Nanobody design against a gammaproteobacterial sulfurtransferase

A phenylalanine on a lysine-rich helix marked the binding site on this target, a sulfurtransferase from Gammaproteobacteria. The site continued into a neighbouring loop bearing proline, tyrosines and methionine. All structures and binding outcomes described here were computed, and none was measured.

Target sequence: MLTADPLRRDSEGYLFDPEQWSETVAEAMAREADLTLSDDHWNVLRFMRRHLASEGVAPDVRHVVDFLVAQGELDKKRAKEHLFKLFPYGYMQQACKIAGFQRPRAWSTG

Starting nanobody: QVQLQESGGGLVQAGGSLRLSCAASGNISDFFLMGWYRQAPGKEREFVAAIYNDGRTLYADSVKGRFTISRDNAKNTVYLQMNSLKPEDTAVYYCASPLSDYWGQGTQVTVSS

This is the structural model for those sequences.
Amino acid sequence: MLTADPLRRDSEGYLFDPEQWSETVAEAMAREADLTLSDDHWNVLRFMRRHLASEGVAPDVRHVVDFLVAQGELDKKRAKEHLFKLFPYGYMQQACKIAGFQRPRAWSTG
Amino acid sequence: QVQLQESGGGLVQAGGSLRLSCAASGNISDFFLMGWYRQAPGKEREFVAAIYNDGRTLYADSVKGRFTISRDNAKNTVYLQMNSLKPEDTAVYYCASPLSDYWGQGTQVTVSS
Repeated sequence: MLTADPLRRDSEGYLFDPEQWSETVAEAMAREADLTLSDDHWNVLRFMRRHLASEGVAPDVRHVVDFLVAQGELDKKRAKEHLFKLFPYGYMQQACKIAGFQRPRAWSTG
Repeated sequence: QVQLQESGGGLVQAGGSLRLSCAASGNISDFFLMGWYRQAPGKEREFVAAIYNDGRTLYADSVKGRFTISRDNAKNTVYLQMNSLKPEDTAVYYCASPLSDYWGQGTQVTVSS
């Protein structure tokens, strides 16, 4: 007998299957890091999900910065600062995880 | 691939000082910002301080006035001067470039009462 699995996550906390993502899941993941998702967080997270849906790949940090600049209120410097303040624990380790993307390959430890 | 290596941790009595260093294999001026983070046993990693590529700094409220982040581009190194240390500052301290997701391995700081 097959049982429905709840949300499946790897040892780092990333979703195995991005299709299991929902905004409720994102709120739960953010709360694990004591982060309450504001409208500004949702602006970025929804862009990231739209980009995945349209391009078939997760956006990198430069895609998000360009998106914020294109919205017309921030230049590139201010967009990077804004993004850091929203996700101070890292684009991959925080923003991508909350957006429900699979774990990227680890390369920061050398 | 960039490597970040912390040093300068150790055991110190409350009220004491330590200076942490973060040596980077890449050019730190190429990163928008560098930061220090810490993780105490059983706690989530928390932000401590950041220094932007234009020299501006940002501090967590818990360390303002006691800690100073600085950088030396010629030495490709970021520093964290920690003064007036308290037992609650006990943690593993990590150097990072969080927008690029480079993280060091951490250095232990233990503040005894």

Numbering runs sequentially along each chain and follows no antibody scheme. In the starting model, the binder's Leu33, Phe47, Ala50, Pro98 and Leu99 surrounded that phenylalanine, target Phe84. The binder's CDR2 faced target Lys77 and Glu81, while its framework and CDR3 met the target loop from Pro88 to Gln93. Each round mutated the parent, meaning the best design up to that point.

1. Tyr52Phe was predicted to be detrimental to binding relative to the parent. In CDR2, the tyrosine had rested against target Glu81, and the phenylalanine kept that contact while also reaching target Phe84. Losing the hydroxyl beside a charged surface may have carried a cost, but the contacts did not explain the decline. The parent was kept.

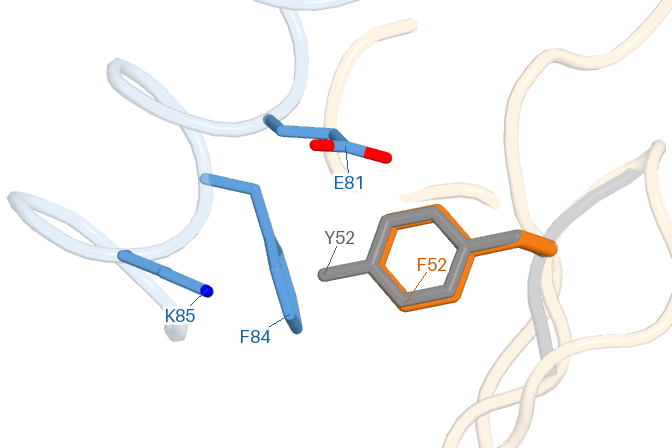
Tyr52Phe beside target Glu81, Phe84 and Lys85, with the old side chain gray, the new one orange and target residues blue. Each close-up shows one of several predicted models, with close polar atoms joined by dashes; the description keeps to bonds found in a majority of the models.

2. For Leu99Val, the computed verdict was that binding worsened greatly. This CDR3 leucine had nestled among Lys80, Leu83 and Phe84 on the target helix, and with valine no reliable binding arrangement emerged. A shorter side chain, branched next to the backbone, probably could not fill the same hydrophobic space. Leu99 stayed.

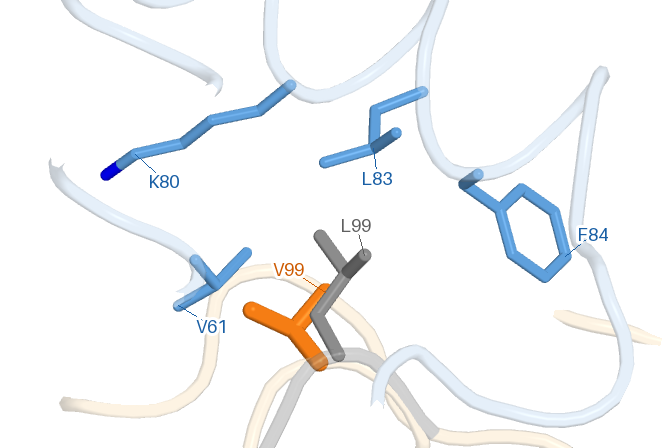
Leu99Val laid onto the parent's pose, with target Val61, Lys80, Leu83 and Phe84.

3. Tyr102Arg probably left the binder holding the target about as tightly as before. Neither residue at this CDR3 position made lasting contact with the target, so the added positive charge apparently had little to act on. The mutation was not adopted.

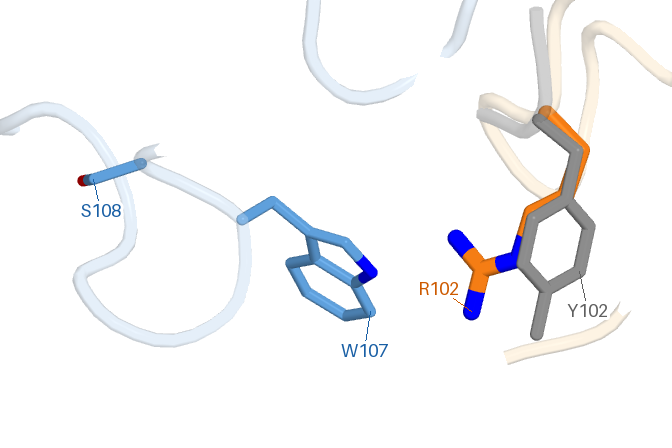
Tyr102Arg with target Trp107 and Ser108.

4. Leu33Met yielded a far looser predicted binder. The CDR1 leucine had lain against target Phe84, whereas the methionine variant could not be placed on the target with confidence. Both residues are hydrophobic, which suggested that the longer, more flexible chain was a poor fit beside the ring. The parent stood.

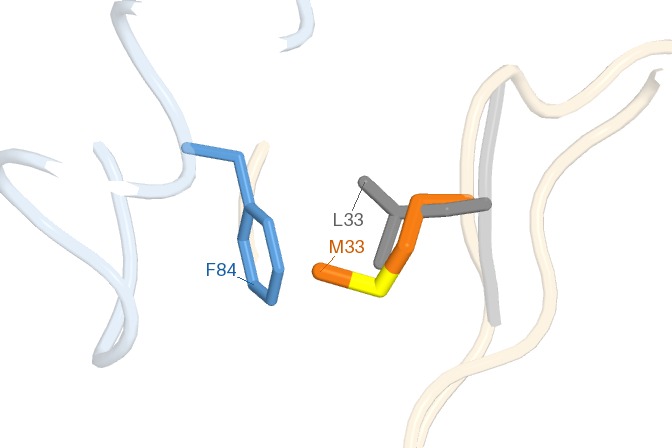
Leu33Met laid onto the parent's pose, with target Phe84.

5. Leu33Pro was likely beneficial for binding. Proline preserved the contact with target Phe84, and the surrounding interface shifted. In the binder's CDR2, Tyr52 reached target Lys85, Asn53 met target Lys77, and Asp54 formed a salt bridge with target Arg78. Meanwhile the binder's Phe32 withdrew from its packing against target Lys77, Lys80 and Glu81. A compact ring that restrains the backbone may have let CDR2 settle closer to the helix. This variant became the parent.

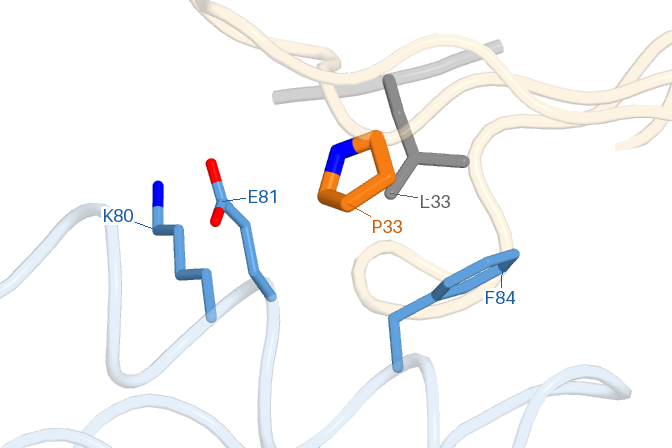
Leu33Pro with target Lys80, Glu81 and Phe84.

6. With Pro33Tyr/Leu99Lys, predicted binding fell sharply. Both original residues had touched target Phe84, with Leu99 also contacting target Lys80 and Leu83, and the variant had no dependable bound model. Tyrosine could have crowded the ring, and lysine would have brought a positive charge into a nonpolar spot beside a target lysine. The two effects could not be separated, and both mutations were dropped.

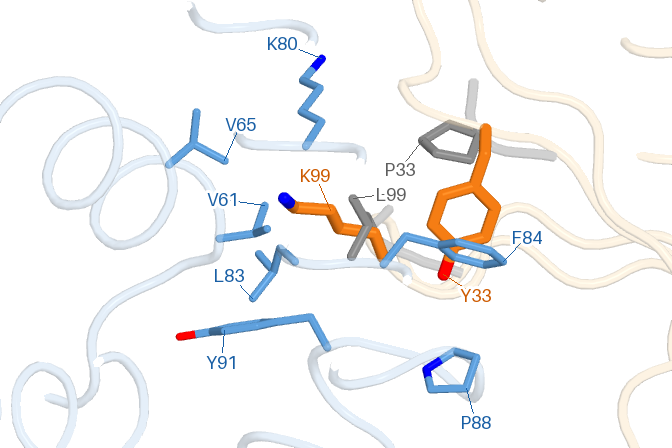
Pro33Tyr/Leu99Lys laid onto the parent's pose, with target residues including Lys80, Leu83, Phe84 and Tyr91.

7. Ala50Gly/Leu99Pro probably left the binder gripping the target far less tightly. Ala50 in CDR2 and Leu99 in CDR3 had both bordered target Phe84, and the modelling found no convincing complex once they were replaced. Glycine removed a methyl group, while proline shortened the side chain and constrained the loop. Either could have loosened the enclosure around the ring. Neither was retained.

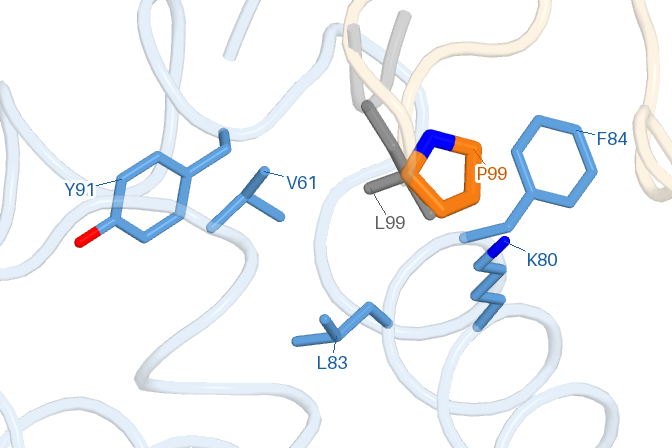
Leu99Pro with target Val61, Lys80, Leu83, Phe84 and Tyr91.

8. Phe32Arg gave a much weaker binder in the prediction. In this parent the CDR1 phenylalanine only grazed target Lys80, yet the arginine variant could not be positioned reliably. So slight a contact did not account for so large a loss. Repulsion from the target's lysines, or a change in the shape of CDR1, was a possible cause. Phe32 remained.

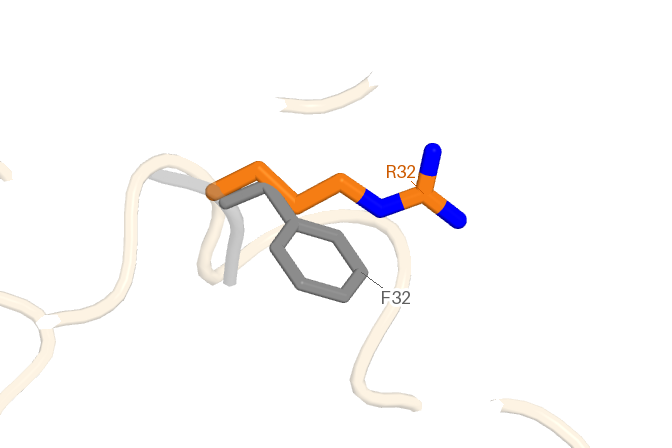
Phe32Arg, with no target residue near enough to be drawn.

9. Asn53Tyr/Asp101Tyr was expected to harm binding. At position 53 in CDR2, tyrosine lay against target Lys77 as asparagine had. At 101 in CDR3, tyrosine kept the packing on target Met92 and added target Trp107, but gave up the aspartate's hydrogen bond to the Met92 backbone. Elsewhere, binder Pro33 met target Lys80 and binder Trp103 met target Gln93, while binder Tyr52 left target Lys85. The new packing may not have repaid the lost hydrogen bond, though neither mutation was tested alone. The pair was set aside.

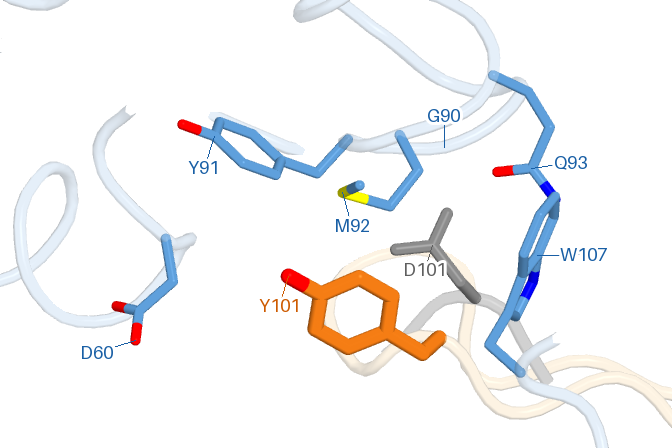
Asp101Tyr with target residues including Tyr91, Met92, Gln93 and Trp107.

10. For Asn53Glu, the modelled verdict was improved binding. Glutamate packed against target Lys77 just as asparagine had, and no new salt bridge appeared. The contacts therefore offered no direct explanation, although a negative charge on a long side chain plausibly suited this basic stretch of the helix. Glu53 joined Pro33 in the parent.

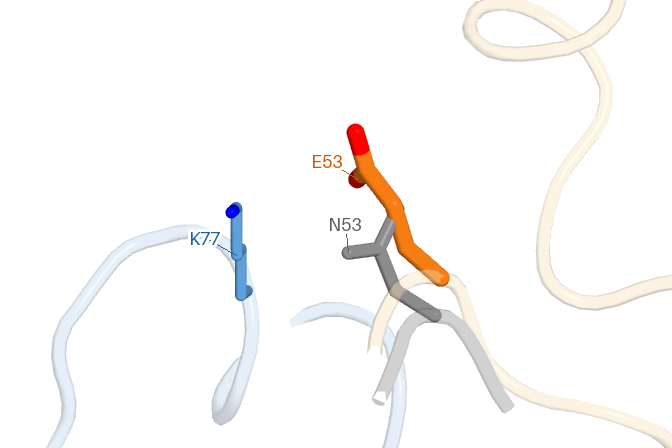
Asn53Glu beside target Lys77.

11. Tyr52Val/Pro98Asp probably weakened binding severely. The binder's Tyr52 had spanned target Glu81, Phe84 and Lys85. Its Pro98, in CDR3, had touched target Phe84 and shared a backbone hydrogen bond with target Tyr91. No trustworthy complex was obtained for the variant. Valine offered much less surface, and aspartate put a charge beside the aromatic ring while freeing the backbone, so either could have been responsible. The parent was unchanged.

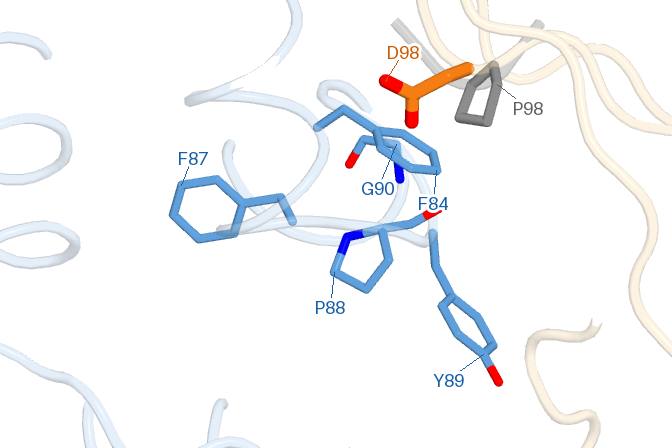
Pro98Asp with target Phe84, Phe87, Pro88, Tyr89 and Gly90.

12. Phe31Leu/Tyr52Phe yielded a tighter predicted binder. Position 31 in CDR1 had no persistent target contact before or after. Phe52 covered target Glu81, Phe84 and Lys85 as the tyrosine had, and the binder's framework residue Phe47 came back onto target Phe84. Tyr52Phe alone had been unfavourable in round 1, so the gain could have come from Leu31, from the new background of Pro33 and Glu53, or from their combination with Phe52. Both mutations were carried forward.

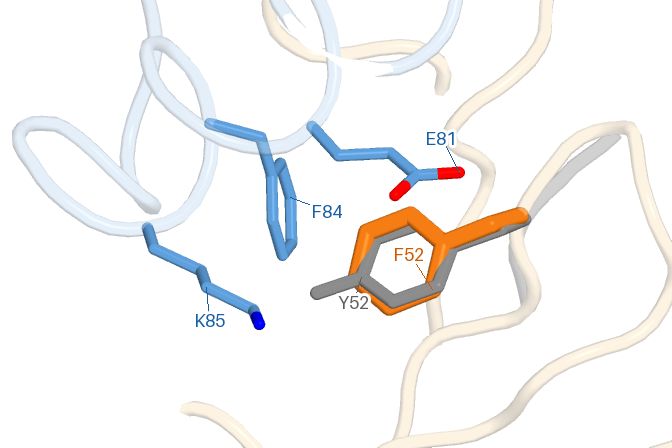
Tyr52Phe with target Glu81, Phe84 and Lys85.

13. Leu99Ala was likely very detrimental to binding. Alanine still touched target Lys80 and Phe84 but fell short of target Leu83. The binder's Pro98 lost its backbone hydrogen bond to target Tyr91, and its Phe47 slipped off target Phe84. The backbone bond to target Lys80 passed from binder Phe32 to Asp30. New packing of binder Pro33 on target Glu81 and binder Asp101 on target Tyr91 evidently did not compensate. Leucine, which appeared to seat the whole interface, was kept.

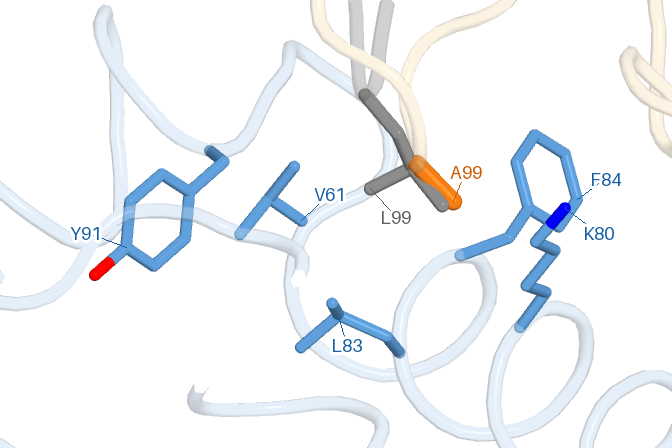
Leu99Ala with target Val61, Lys80, Leu83, Phe84 and Tyr91.

14. With Leu99Ile, computed binding worsened. Isoleucine reached target Leu83 and Phe84 but missed target Lys80, which also lost its hydrogen bond to the backbone of binder Phe32. The penalty was smaller than with valine or alanine, suggesting that volume mattered most and that the position of leucine's branch completed the fit. Leu99 was again retained.

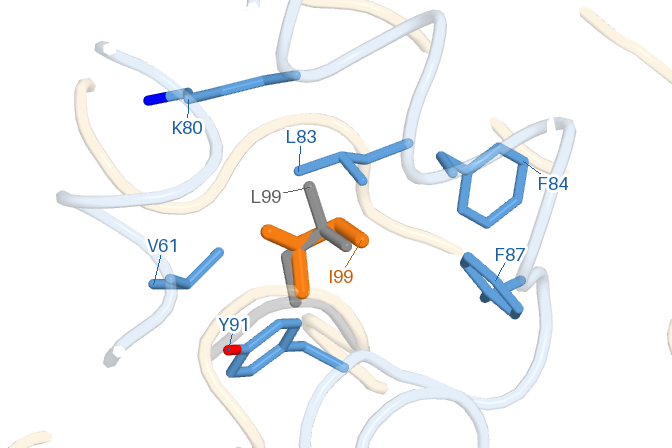
Leu99Ile with target residues including Lys80, Leu83 and Phe84.

15. Phe32Trp/Glu53Asp probably left the binder attached less tightly. Tryptophan maintained the backbone hydrogen bond to target Lys80, and aspartate still lay against target Lys77. Binder Asp30 gained a salt bridge to target Lys80, but binder Pro33 lost its packing on that lysine and binder Phe52 lost target Lys85. Either the bulkier ring or the shorter acid may have shifted the loops along the helix. Neither mutation was taken up.

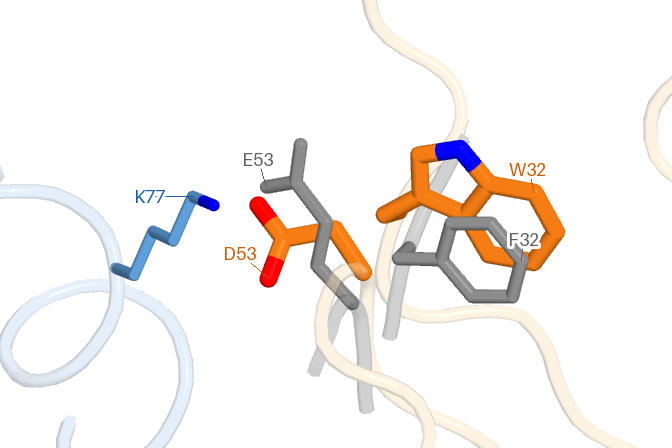
Phe32Trp/Glu53Asp with target Lys77.

16. Asp54Gly/Arg56Ser produced a binder predicted to be about equivalent to the parent. In CDR2, Asp54 had sat near the similarly charged target Glu81, and glycine made no stable contact. Arg56 had formed a salt bridge with target Glu81 while lying close to the positive target Arg78 and Lys85, whereas serine merely brushed Glu81. Lost attraction and relieved repulsion may have cancelled. The parent stayed in place.

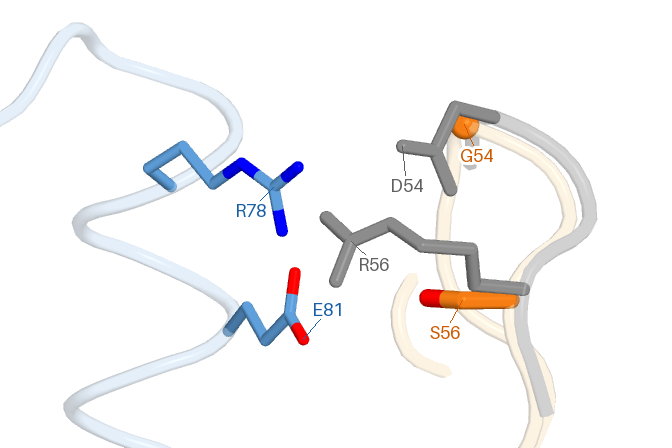
Asp54Gly/Arg56Ser with target Arg78 and Glu81.

17. Pro33Ile was likely unfavourable for binding. Isoleucine kept proline's contacts with target Lys80 and Phe84 and added target Glu81. Binder Phe32 exchanged its backbone hydrogen bond to target Lys80 for packing, and binder Glu53 left target Lys77 for a salt bridge with that same Lys80. As with leucine and methionine, a larger side chain without proline's backbone restraint seemed to fit less well, despite the added contacts. Pro33 was kept.

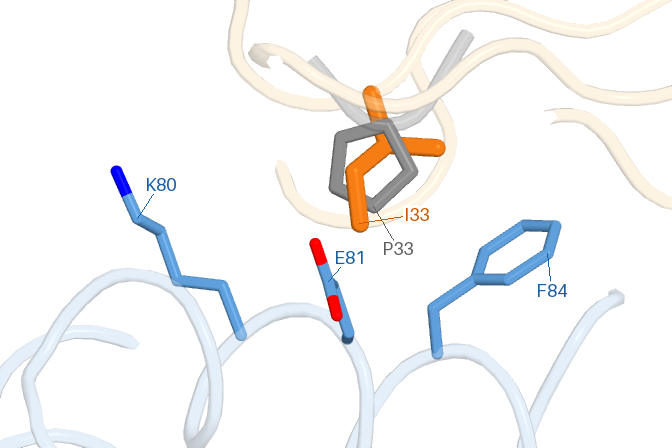
Pro33Ile with target Lys80, Glu81 and Phe84.

18. For Phe32Pro/Arg56Ser, the predicted verdict was steady binding. Proline preserved the backbone hydrogen bond to target Lys80, and binder Asp30 added one from its own backbone. Ser56 again gave up both the salt bridge to target Glu81 and the repulsion from target Arg78 and Lys85. Unless the mutations offset each other, neither original side chain was essential in this parent. They were not carried forward.

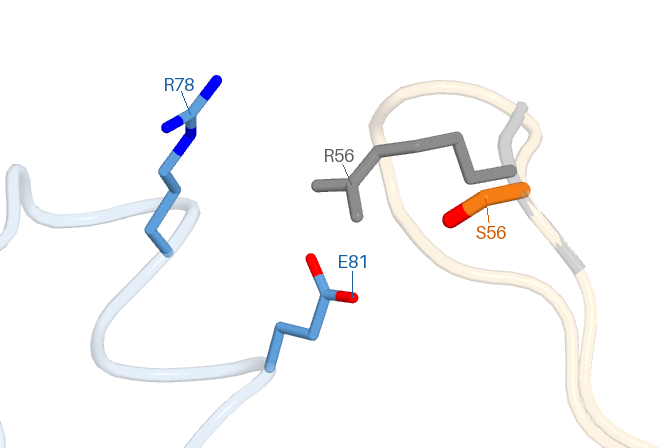
Arg56Ser with target Arg78 and Glu81.

19. Asp54Gly probably left the binder holding on about as tightly as the parent. Glycine removed the negative charge near target Glu81 and made no lasting contact itself. Binder Arg56 came to rest on target Arg78, while binder Phe32 lost its backbone bond to target Lys80. Together with round 16, this suggested that Asp54 had little net effect. The parent was retained.

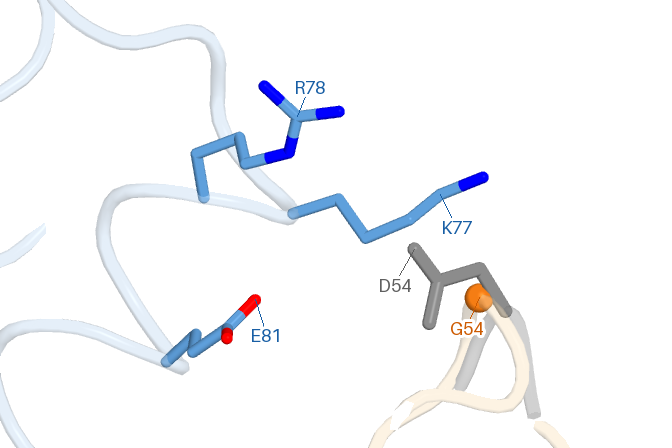
Asp54Gly with target Lys77, Arg78 and Glu81.

The best design was the one from round 12, carrying Phe31Leu/Leu33Pro/Tyr52Phe/Asn53Glu. It was predicted to bind far better than the starting nanobody, and its interface was modelled with confidence.

Final nanobody: QVQLQESGGGLVQAGGSLRLSCAASGNISDLFPMGWYRQAPGKEREFVAAIFEDGRTLYADSVKGRFTISRDNAKNTVYLQMNSLKPEDTAVYYCASPLSDYWGQGTQVTVSS

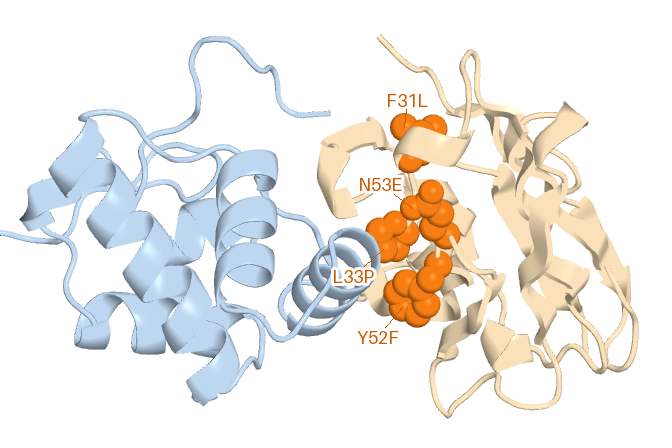
The whole final complex, with the target pale blue, the binder pale orange and the side chains that differ from the start shown as orange spheres.

The predictions favoured a close, nonpolar enclosure of target Phe84, formed by the binder's Pro33, Phe47, Ala50, Phe52, Pro98 and Leu99. Position 99 needed leucine, which also reached target Lys80 and Leu83, and every replacement tried there fared worse. Position 33 did best with proline. An aromatic ring at 52 covered the helix, although the preference for phenylalanine over tyrosine was never isolated from Leu31. At 53, glutamate was favoured beside target Lys77.

Along the target loop, the final model held Pro88, Tyr89 and Tyr91 through hydrogen bonds from the binder's Tyr37, Phe47 and Pro98, while its Asp101 met target Met92 and Gln93. These positions were little explored, but the variants that changed 98 or 101 both lost predicted affinity. Binder positions 54, 56 and 102 appeared tolerant. The predictions argued against shrinking Leu99, enlarging Pro33 or putting arginine at 32, and less directly against placing a charge beside target Phe84. They also showed that extra packing or a new salt bridge did not by itself make a better design.